Arginine is the signature residue of this site on a phage integrase from Hyphomicrobiales. It recurs along the strands that form the binding surface, giving a positively charged face with aromatic side chains alongside.

Target sequence: MPKLTKRIVDQAETGKADYFIWDDDLQGFRLRVFTSGRLSYVVQYRAKGRTRRFTIGPLGVWTPETARKEARVLLGRDDVDAHRWL

The starting design is an 81-residue minibinder that meets this face mainly with its first and third helices: QPLFDLEALNVNSPDEAFDKSLDFLDAAEDIPASAAMVAVAERLRELLETFPFPPKMQETRRLEIRDVDAFLARARREARQ

Computed backbone of the complex, before any changes:
Amino acid sequence: MPKLTKRIVDQAETGKADYFIWDDDLQGFRLRVFTSGRLSYVVQYRAKGRTRRFTIGPLGVWTPETARKEARVLLGRDDVDAHRWL
Amino acid sequence: QPLFDLEALNVNSPDEAFDKSLDFLDAAEDIPASAAMVAVAERLRELLETFPFPPKMQETRRLEIRDVDAFLARARREARQ
Repeated sequence: MPKLTKRIVDQAETGKADYFIWDDDLQGFRLRVFTSGRLSYVVQYRAKGRTRRFTIGPLGVWTPETARKEARVLLGRDDVDAHRWL
Repeated sequence: QPLFDLEALNVNSPDEAFDKSLDFLDAAEDIPASAAMVAVAERLRELLETFPFPPKMQETRRLEIRDVDAFLARARREARQ
């Protein structure tokens, strides 16, 4: 699975349903592709005994690189489980 | 609350099933479980079990089903109260 790059993001196609493109560099960091064509960066992690998801922000405000940097900050919080991805 | 309305649940993919389950469990945290919530949780569990999740999502799917089952167990305990 490749790293989320500007090229990968620019080539993302809408589907019949919302879906995610996973980042191969940072586990838990993903691009959400809405059926509308909107794109958002998200991070998924486990905390307080459950899987949780946080939306970083939309394409255009964030680049893949700035969003990944923010995802690393979020995943480093003390309340996130040692297995940050799952 | 539309997350607790079975008729409002519209899921067309494994990712949507998973996303709705995350939203549901967040909304259901720290409030008493209602019959409407149980119905939605049971439907979400069924979708998580039956949709064809890709191999990379199988562990994530398994954990989510476990978390939904924990909610259902809580709801059963509350019903005995």

All structures and outcomes here are computed, so they are plausible predictions that no experiment has checked. Every change is made to the binder, and its contact partners belong to the target.

Trial 1 makes E29Q and E64H. The loop residue E29 forms salt bridges with the target's R50 and R52, while E64 in helix 3 only grazes T51. The modelled interface deteriorates sharply, and the binder can no longer be placed reliably. Losing the charge that pairs with the arginines is a plausible cause, though H64 may contribute.

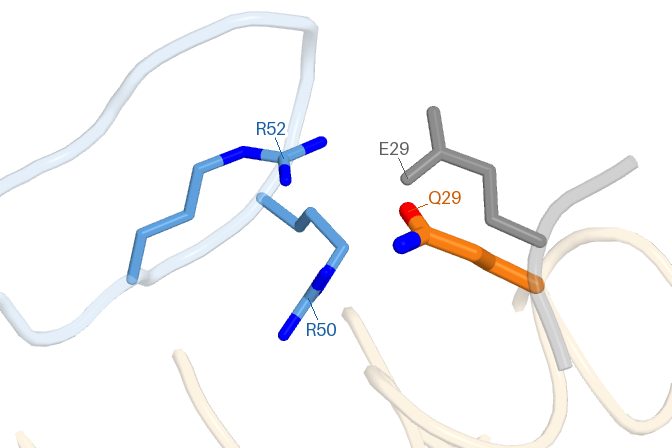
E29Q beside target R50 and R52, with the old side chain gray, the new one orange and target residues blue. The close-ups each come from a single predicted structure, whose polar contacts are dashed; some don't hold up in repeat predictions, and the text doesn't count them.

Trial 2 combines D15E and T60S. In helix 1, D15 rests against the target's Y19 and F20; in helix 3, T60 brushes Q44 and W85. The modelled interface holds steady, and neither change is kept. E15 retains the aromatic contacts, and a hydrogen bond from S60 to Q44 brings no evident benefit.

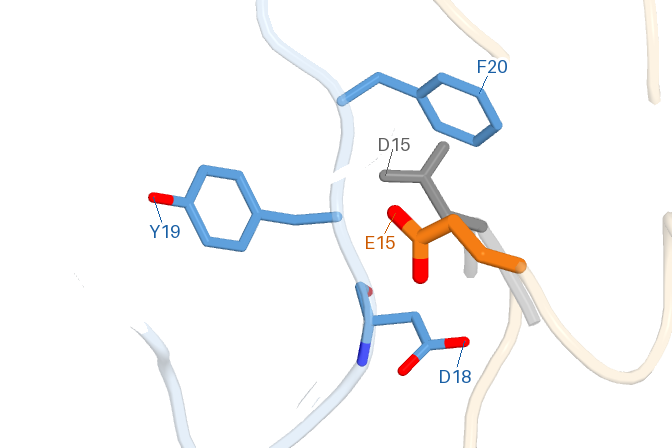
D15E with target D18, Y19 and F20.

Trial 3 pairs L22K with L63I. L22 in helix 1 lies against the target's T51 and R53, and L63 in helix 3 against R46 and L86. A large deterioration follows, leaving no dependable pose. Lysine brings positive charge toward an arginine, which is probably unfavorable, but the branching of I63 could also disturb packing.

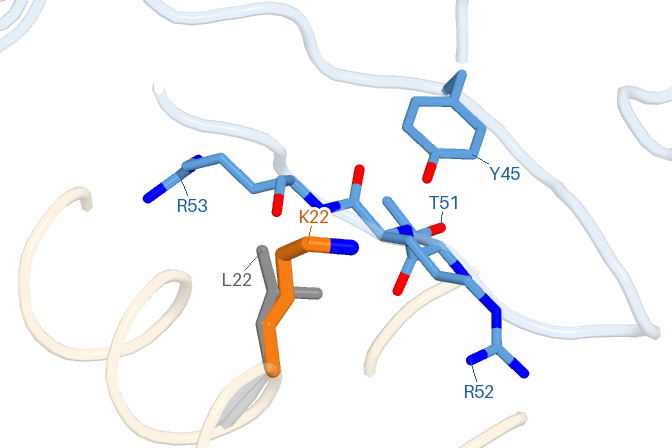
L22K, laid onto the earlier design's pose, with target Y45, T51, R52 and R53.

Trial 4 makes D19E and L63F. D19 in helix 1 pairs with the target's R32 and R53, and L63 contacts R46 and L86. The modelled interface improves, and both changes are carried forward. E19 adds a salt bridge to R30 and packs against F20 and R32, F63 lies against R46, and the binder's D23 now pairs with R53. Fuller charge pairing and a flat ring against arginine could each help.

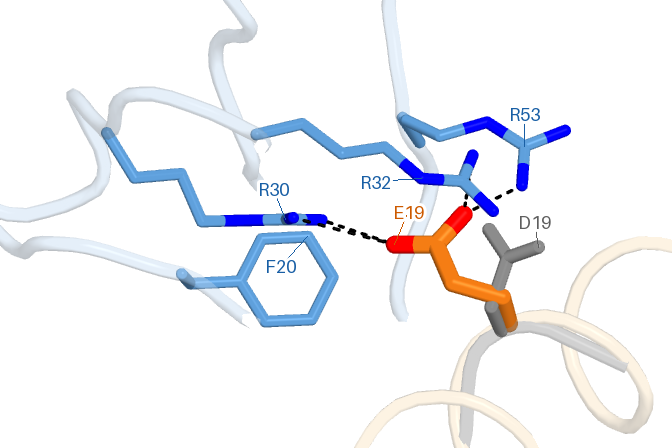
D19E with target F20, R30, R32 and R53.

Trial 5 introduces F18Y and T60P. The binder's F18 sits against the target's Q44 and T51, while T60 just reaches Q44. Here the modelled interface improves, and the pair joins the best design so far. Y18 packs against F20 and Q44 and hydrogen-bonds to Q44, P60 meets W85, and the binder's D26 gains a salt bridge to R53. The hydroxyl seems suited to its polar neighbor, although proline may share the credit.

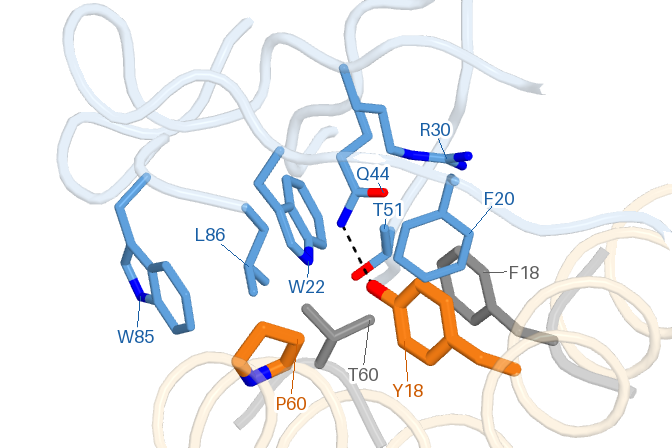
F18Y and T60P with target F20, W22, R30, Q44, T51, W85 and L86.

Trial 6 tests L22R and K56N. L22 touches the target's T51 and R53, and K56 in helix 3 leans on the target's W22. The modelled interface deteriorates badly, with no trustworthy placement of the binder. As with lysine, a positive side chain at position 22 may be repelled by R53; shortening residue 56 could also cost packing.

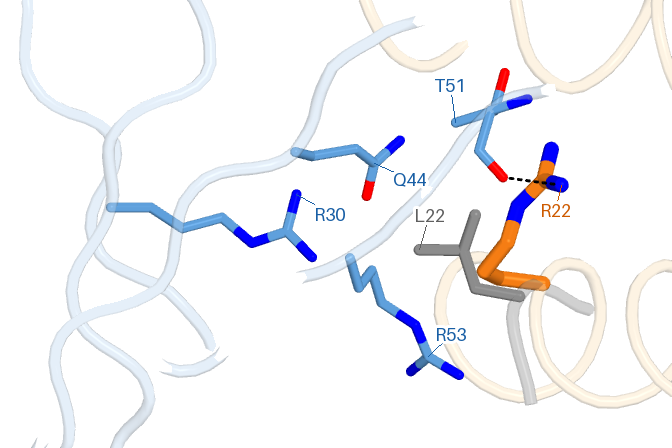
L22R with target R30, Q44, T51 and R53.

Trial 7 makes E19D and D26E. E19 contacts the target's F20 and pairs with R30, R32 and R53, while D26 in helix 1 pairs with R50 and R53. The modelled interface is essentially unchanged, so the best design so far stands. D19 keeps all those partners, suggesting that charge matters more than length here. E26 only skims its arginines and the binder's L25 leaves R50, at no apparent net cost.

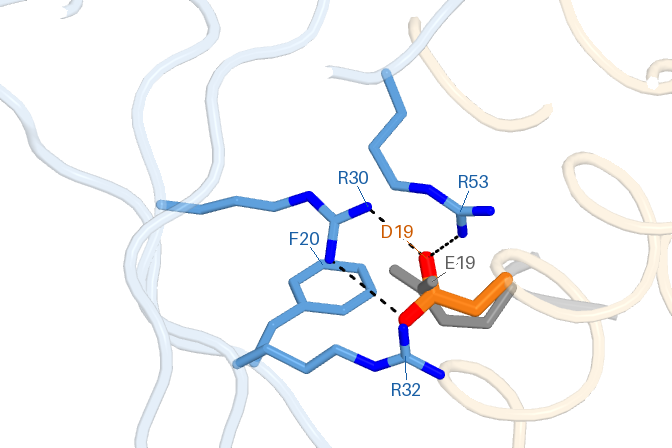
E19D with target F20, R30, R32 and R53.

Trial 8 combines E19L and R66M. E19 bridges the target's R30, R32 and R53, whereas R66 in helix 3 sits near the like-charged R46. The result is a steep deterioration of the modelled interface. L19 packs against F20 and R32 but cannot form salt bridges, and M66 hardly reaches R46. The binder's D26 also loses R53, and M57 loses F20. The missing acid probably outweighs any relief from repulsion.

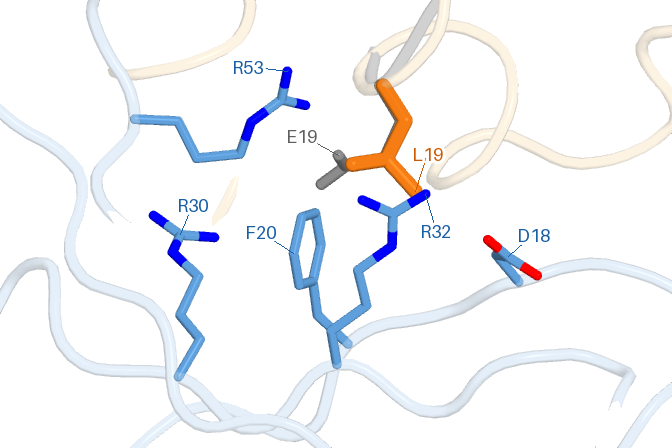
E19L with target D18, F20, R30, R32 and R53.

Trial 9 makes L22W and E29D. L22 nestles against the target's T51 and R53, and E29 pairs with R50 and R52. The modelled interface deteriorates so far that no reliable pose emerges. Tryptophan may be too bulky for leucine's place, or aspartate too short to reach the arginines.

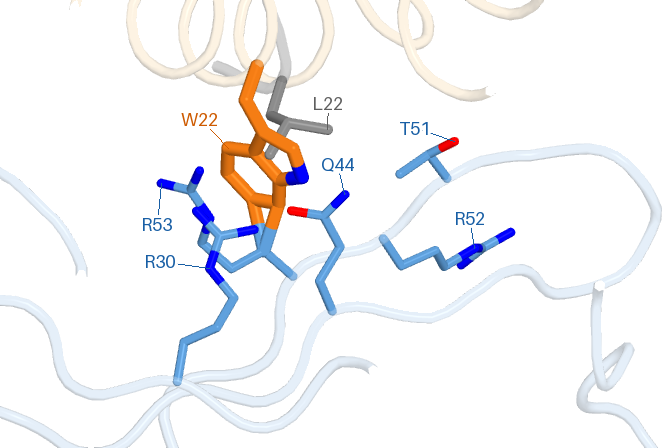
L22W with target R30, Q44, T51, R52 and R53.

Trial 10 changes helix 3 with E59R and D67E. E59 lightly touches the target's W85 and L86. D67 pairs with R46, packs against R50 and hydrogen-bonds to the backbone of T51. The modelled interface deteriorates greatly. E67 keeps those contacts and adds a hydrogen bond to T51, and R59 remains peripheral, so local contacts do not explain the result. Farther away, the binder's D15 loses Y19 and F20, perhaps reflecting a shifted pose.

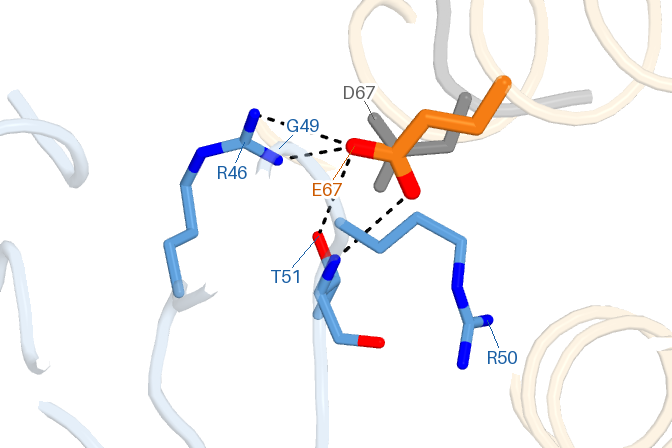
D67E with target R46, G49, R50 and T51.

Trial 11 brings D15V and Y18L. D15 packs against the target's Y19 and F20 and hydrogen-bonds to the F20 backbone; Y18 contacts F20 and Q44, with a hydrogen bond to Q44. Together the changes make the modelled interface deteriorate severely. V15 touches the target's D18, Y19, F20 and R32, but L18 scarcely reaches F20. The binder's L22 gains R52, while E16, D26 and M57 lose A17, R53 and W22, respectively. Greasy contacts seem a poor substitute for the ring and hydrogen bonds.

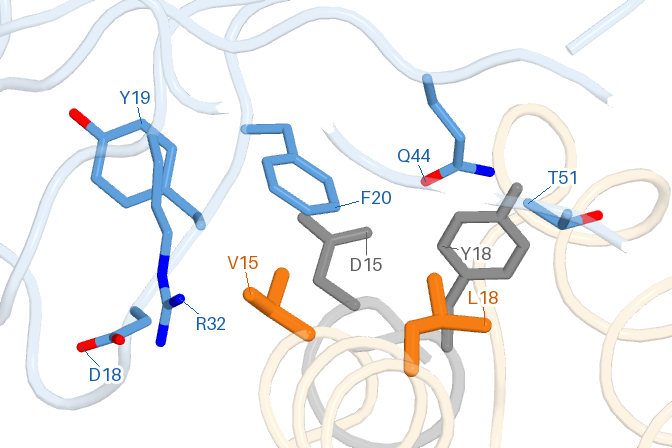
D15V and Y18L with target D18, Y19, F20, R32, Q44 and T51.

Trial 12 makes D15E and F51M. D15 lies against the target's Y19 and F20 and bonds to the F20 backbone, while the binder's F51, in a loop, has no lasting target contact. The modelled interface improves, and both changes are kept. E15 retains the packing without the hydrogen bond, and M51 stays off the target. The binder's K56 gains M1, and E16 loses A17. These contacts offer no clear explanation, and D15E brought no gain alongside T60S in trial 2.

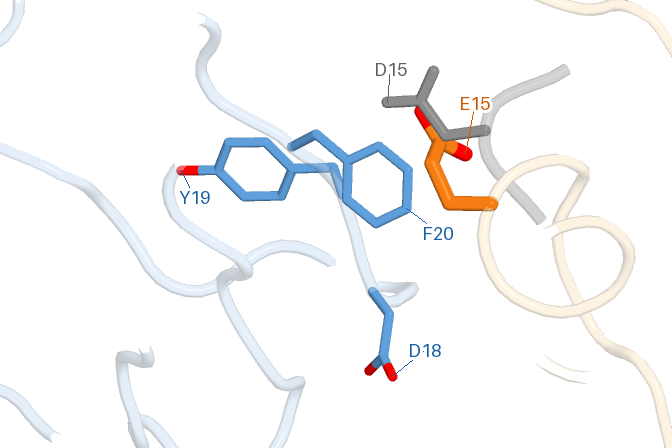
D15E with target D18, Y19 and F20.

Trial 13 tries D30G in a loop and E46D in helix 2, where neither original residue has a persistent target contact. The modelled interface deteriorates. The replacements also stay clear of the target, although the binder's P60 picks up W22. Any effect is probably indirect, through a looser loop or a less stable helix.

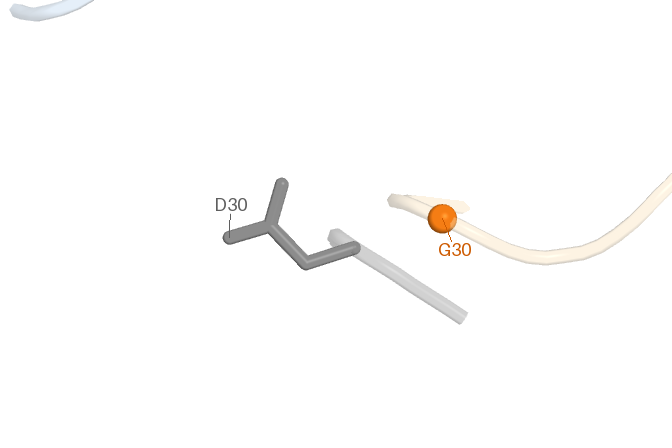
D30G, with no target residue close enough to draw.

Trial 14 combines E19Q and L22A. E19 packs against the target's F20 and R32 and pairs with R30, R32 and R53; L22 covers T51 and R53. The deterioration of the modelled interface is large, and the binder's position becomes uncertain. Glutamine removes the charge and alanine most of the packing surface, so either could be responsible.

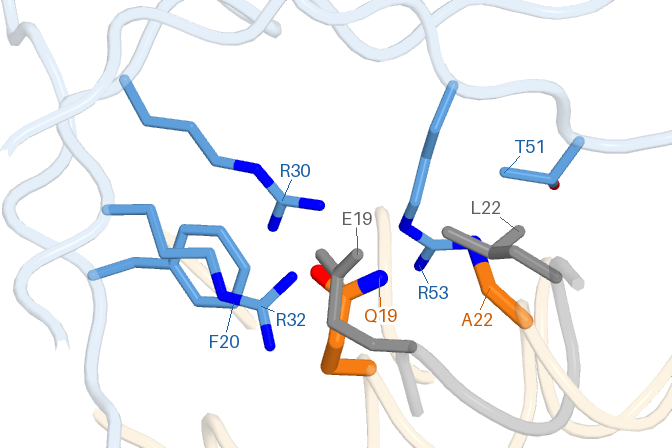
E19Q and L22A with target F20, R30, R32, T51 and R53.

Trial 15 makes E7A and D30G, both at loop positions without steady target contacts. The modelled interface deteriorates. Neither new residue engages the target, but the binder's S13 loses its hydrogen bond to the D18 backbone, E15 leaves F20, E16 moves away from the like-charged D18, and E59 gains W85. D30G is shared with trial 13, which makes it a suspect, perhaps through added flexibility or lost negative charge.

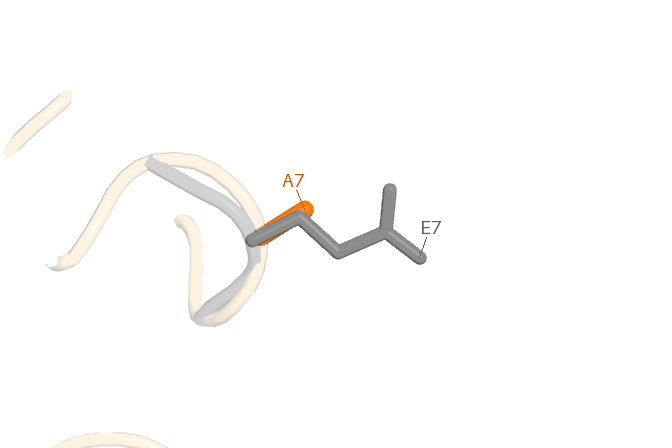
E7A, with the old binder laid onto the new pose and no target residue close enough to draw.

Trial 16 places A39R and E42R in helix 2, at positions that do not regularly touch the target. The modelled interface stays much the same, and the changes are dropped. Both arginines remain out of contact, suggesting that positive charge is tolerated away from the site.

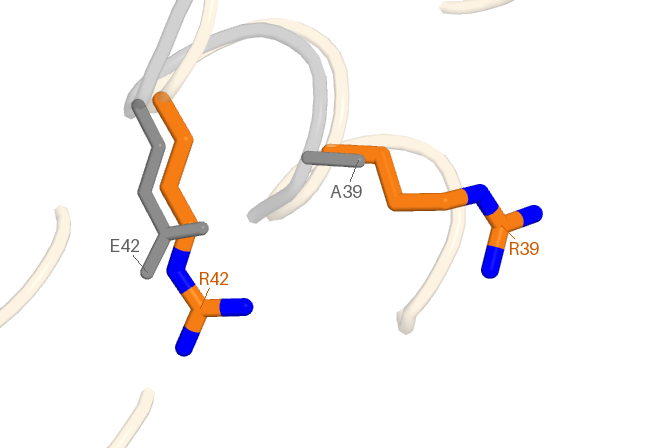
A39R and E42R, with no target residue close enough to draw.

Trial 17 pairs Y18W with M57L. Y18 packs against the target's F20 and Q44 and hydrogen-bonds to Q44, while M57 in helix 3 spans F20 and W22. The modelled interface deteriorates substantially. W18 touches F20, R30 and Q44 without the hydrogen bond, and L57 keeps only W22. The binder's E19 gains packing against R53, but D26 loses its salt bridge there. The larger ring and less flexible leucine may both fit poorly.

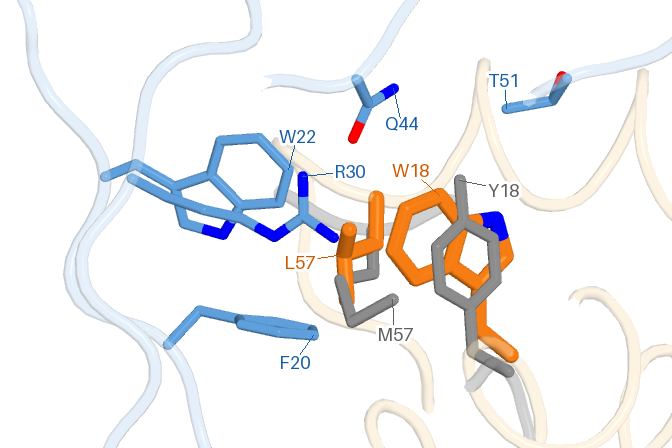
Y18W and M57L with target F20, W22, R30, Q44 and T51.

Trial 18 makes E16K and K56L. E16 in helix 1 touches the target's like-charged D18, and K56 lies against M1 and W22. Little changes in the modelled interface, and neither change is retained. K16 forms no lasting contact, L56 keeps only M1, and the binder's S13 loses its bond to the D18 backbone. Reduced repulsion may offset the lost contacts, or these positions may simply matter little.

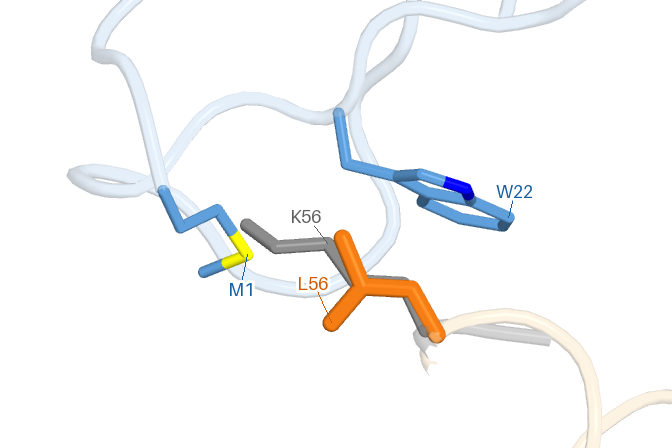
K56L with target M1 and W22.

The overall best design comes from trial 12 and carries D15E, F18Y, D19E, F51M, T60P and L63F. Its interface is confidently predicted and much improved over the start.

Final sequence: QPLFDLEALNVNSPEEAYEKSLDFLDAAEDIPASAAMVAVAERLRELLETMPFPPKMQEPRRFEIRDVDAFLARARREARQ

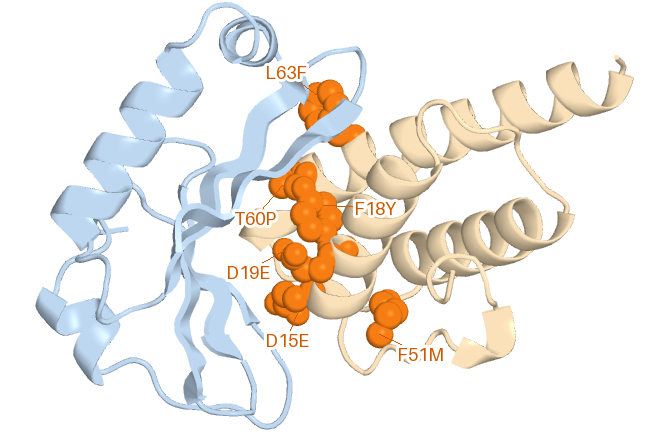
The final complex, with the target pale blue, the binder pale orange and side chains that differ from the start as orange spheres.

The predictions favor a binder that meets this target's arginines with acids and fills the spaces between them with well-sized nonpolar groups. Binder position 19 takes glutamate or aspartate facing R30, R32 and R53. D23 and D26 extend the acidic stripe, E29 reaches R50 and R52, and D67 pairs with R46. For packing, the favored set is leucine at 22 against T51 and R53, tyrosine at 18 against F20 and Q44, an acid at 15 beside Y19 and F20, methionine at 57 against F20 and W22, and phenylalanine at 63 against R46.

Because changes come in pairs, individual assignments remain inferences. The predictions argue against neutralizing position 19, replacing E29 or Y18, putting glycine at 30, or making position 22 positive, much larger or much smaller. Extra positive charge appears best kept away from the binding face.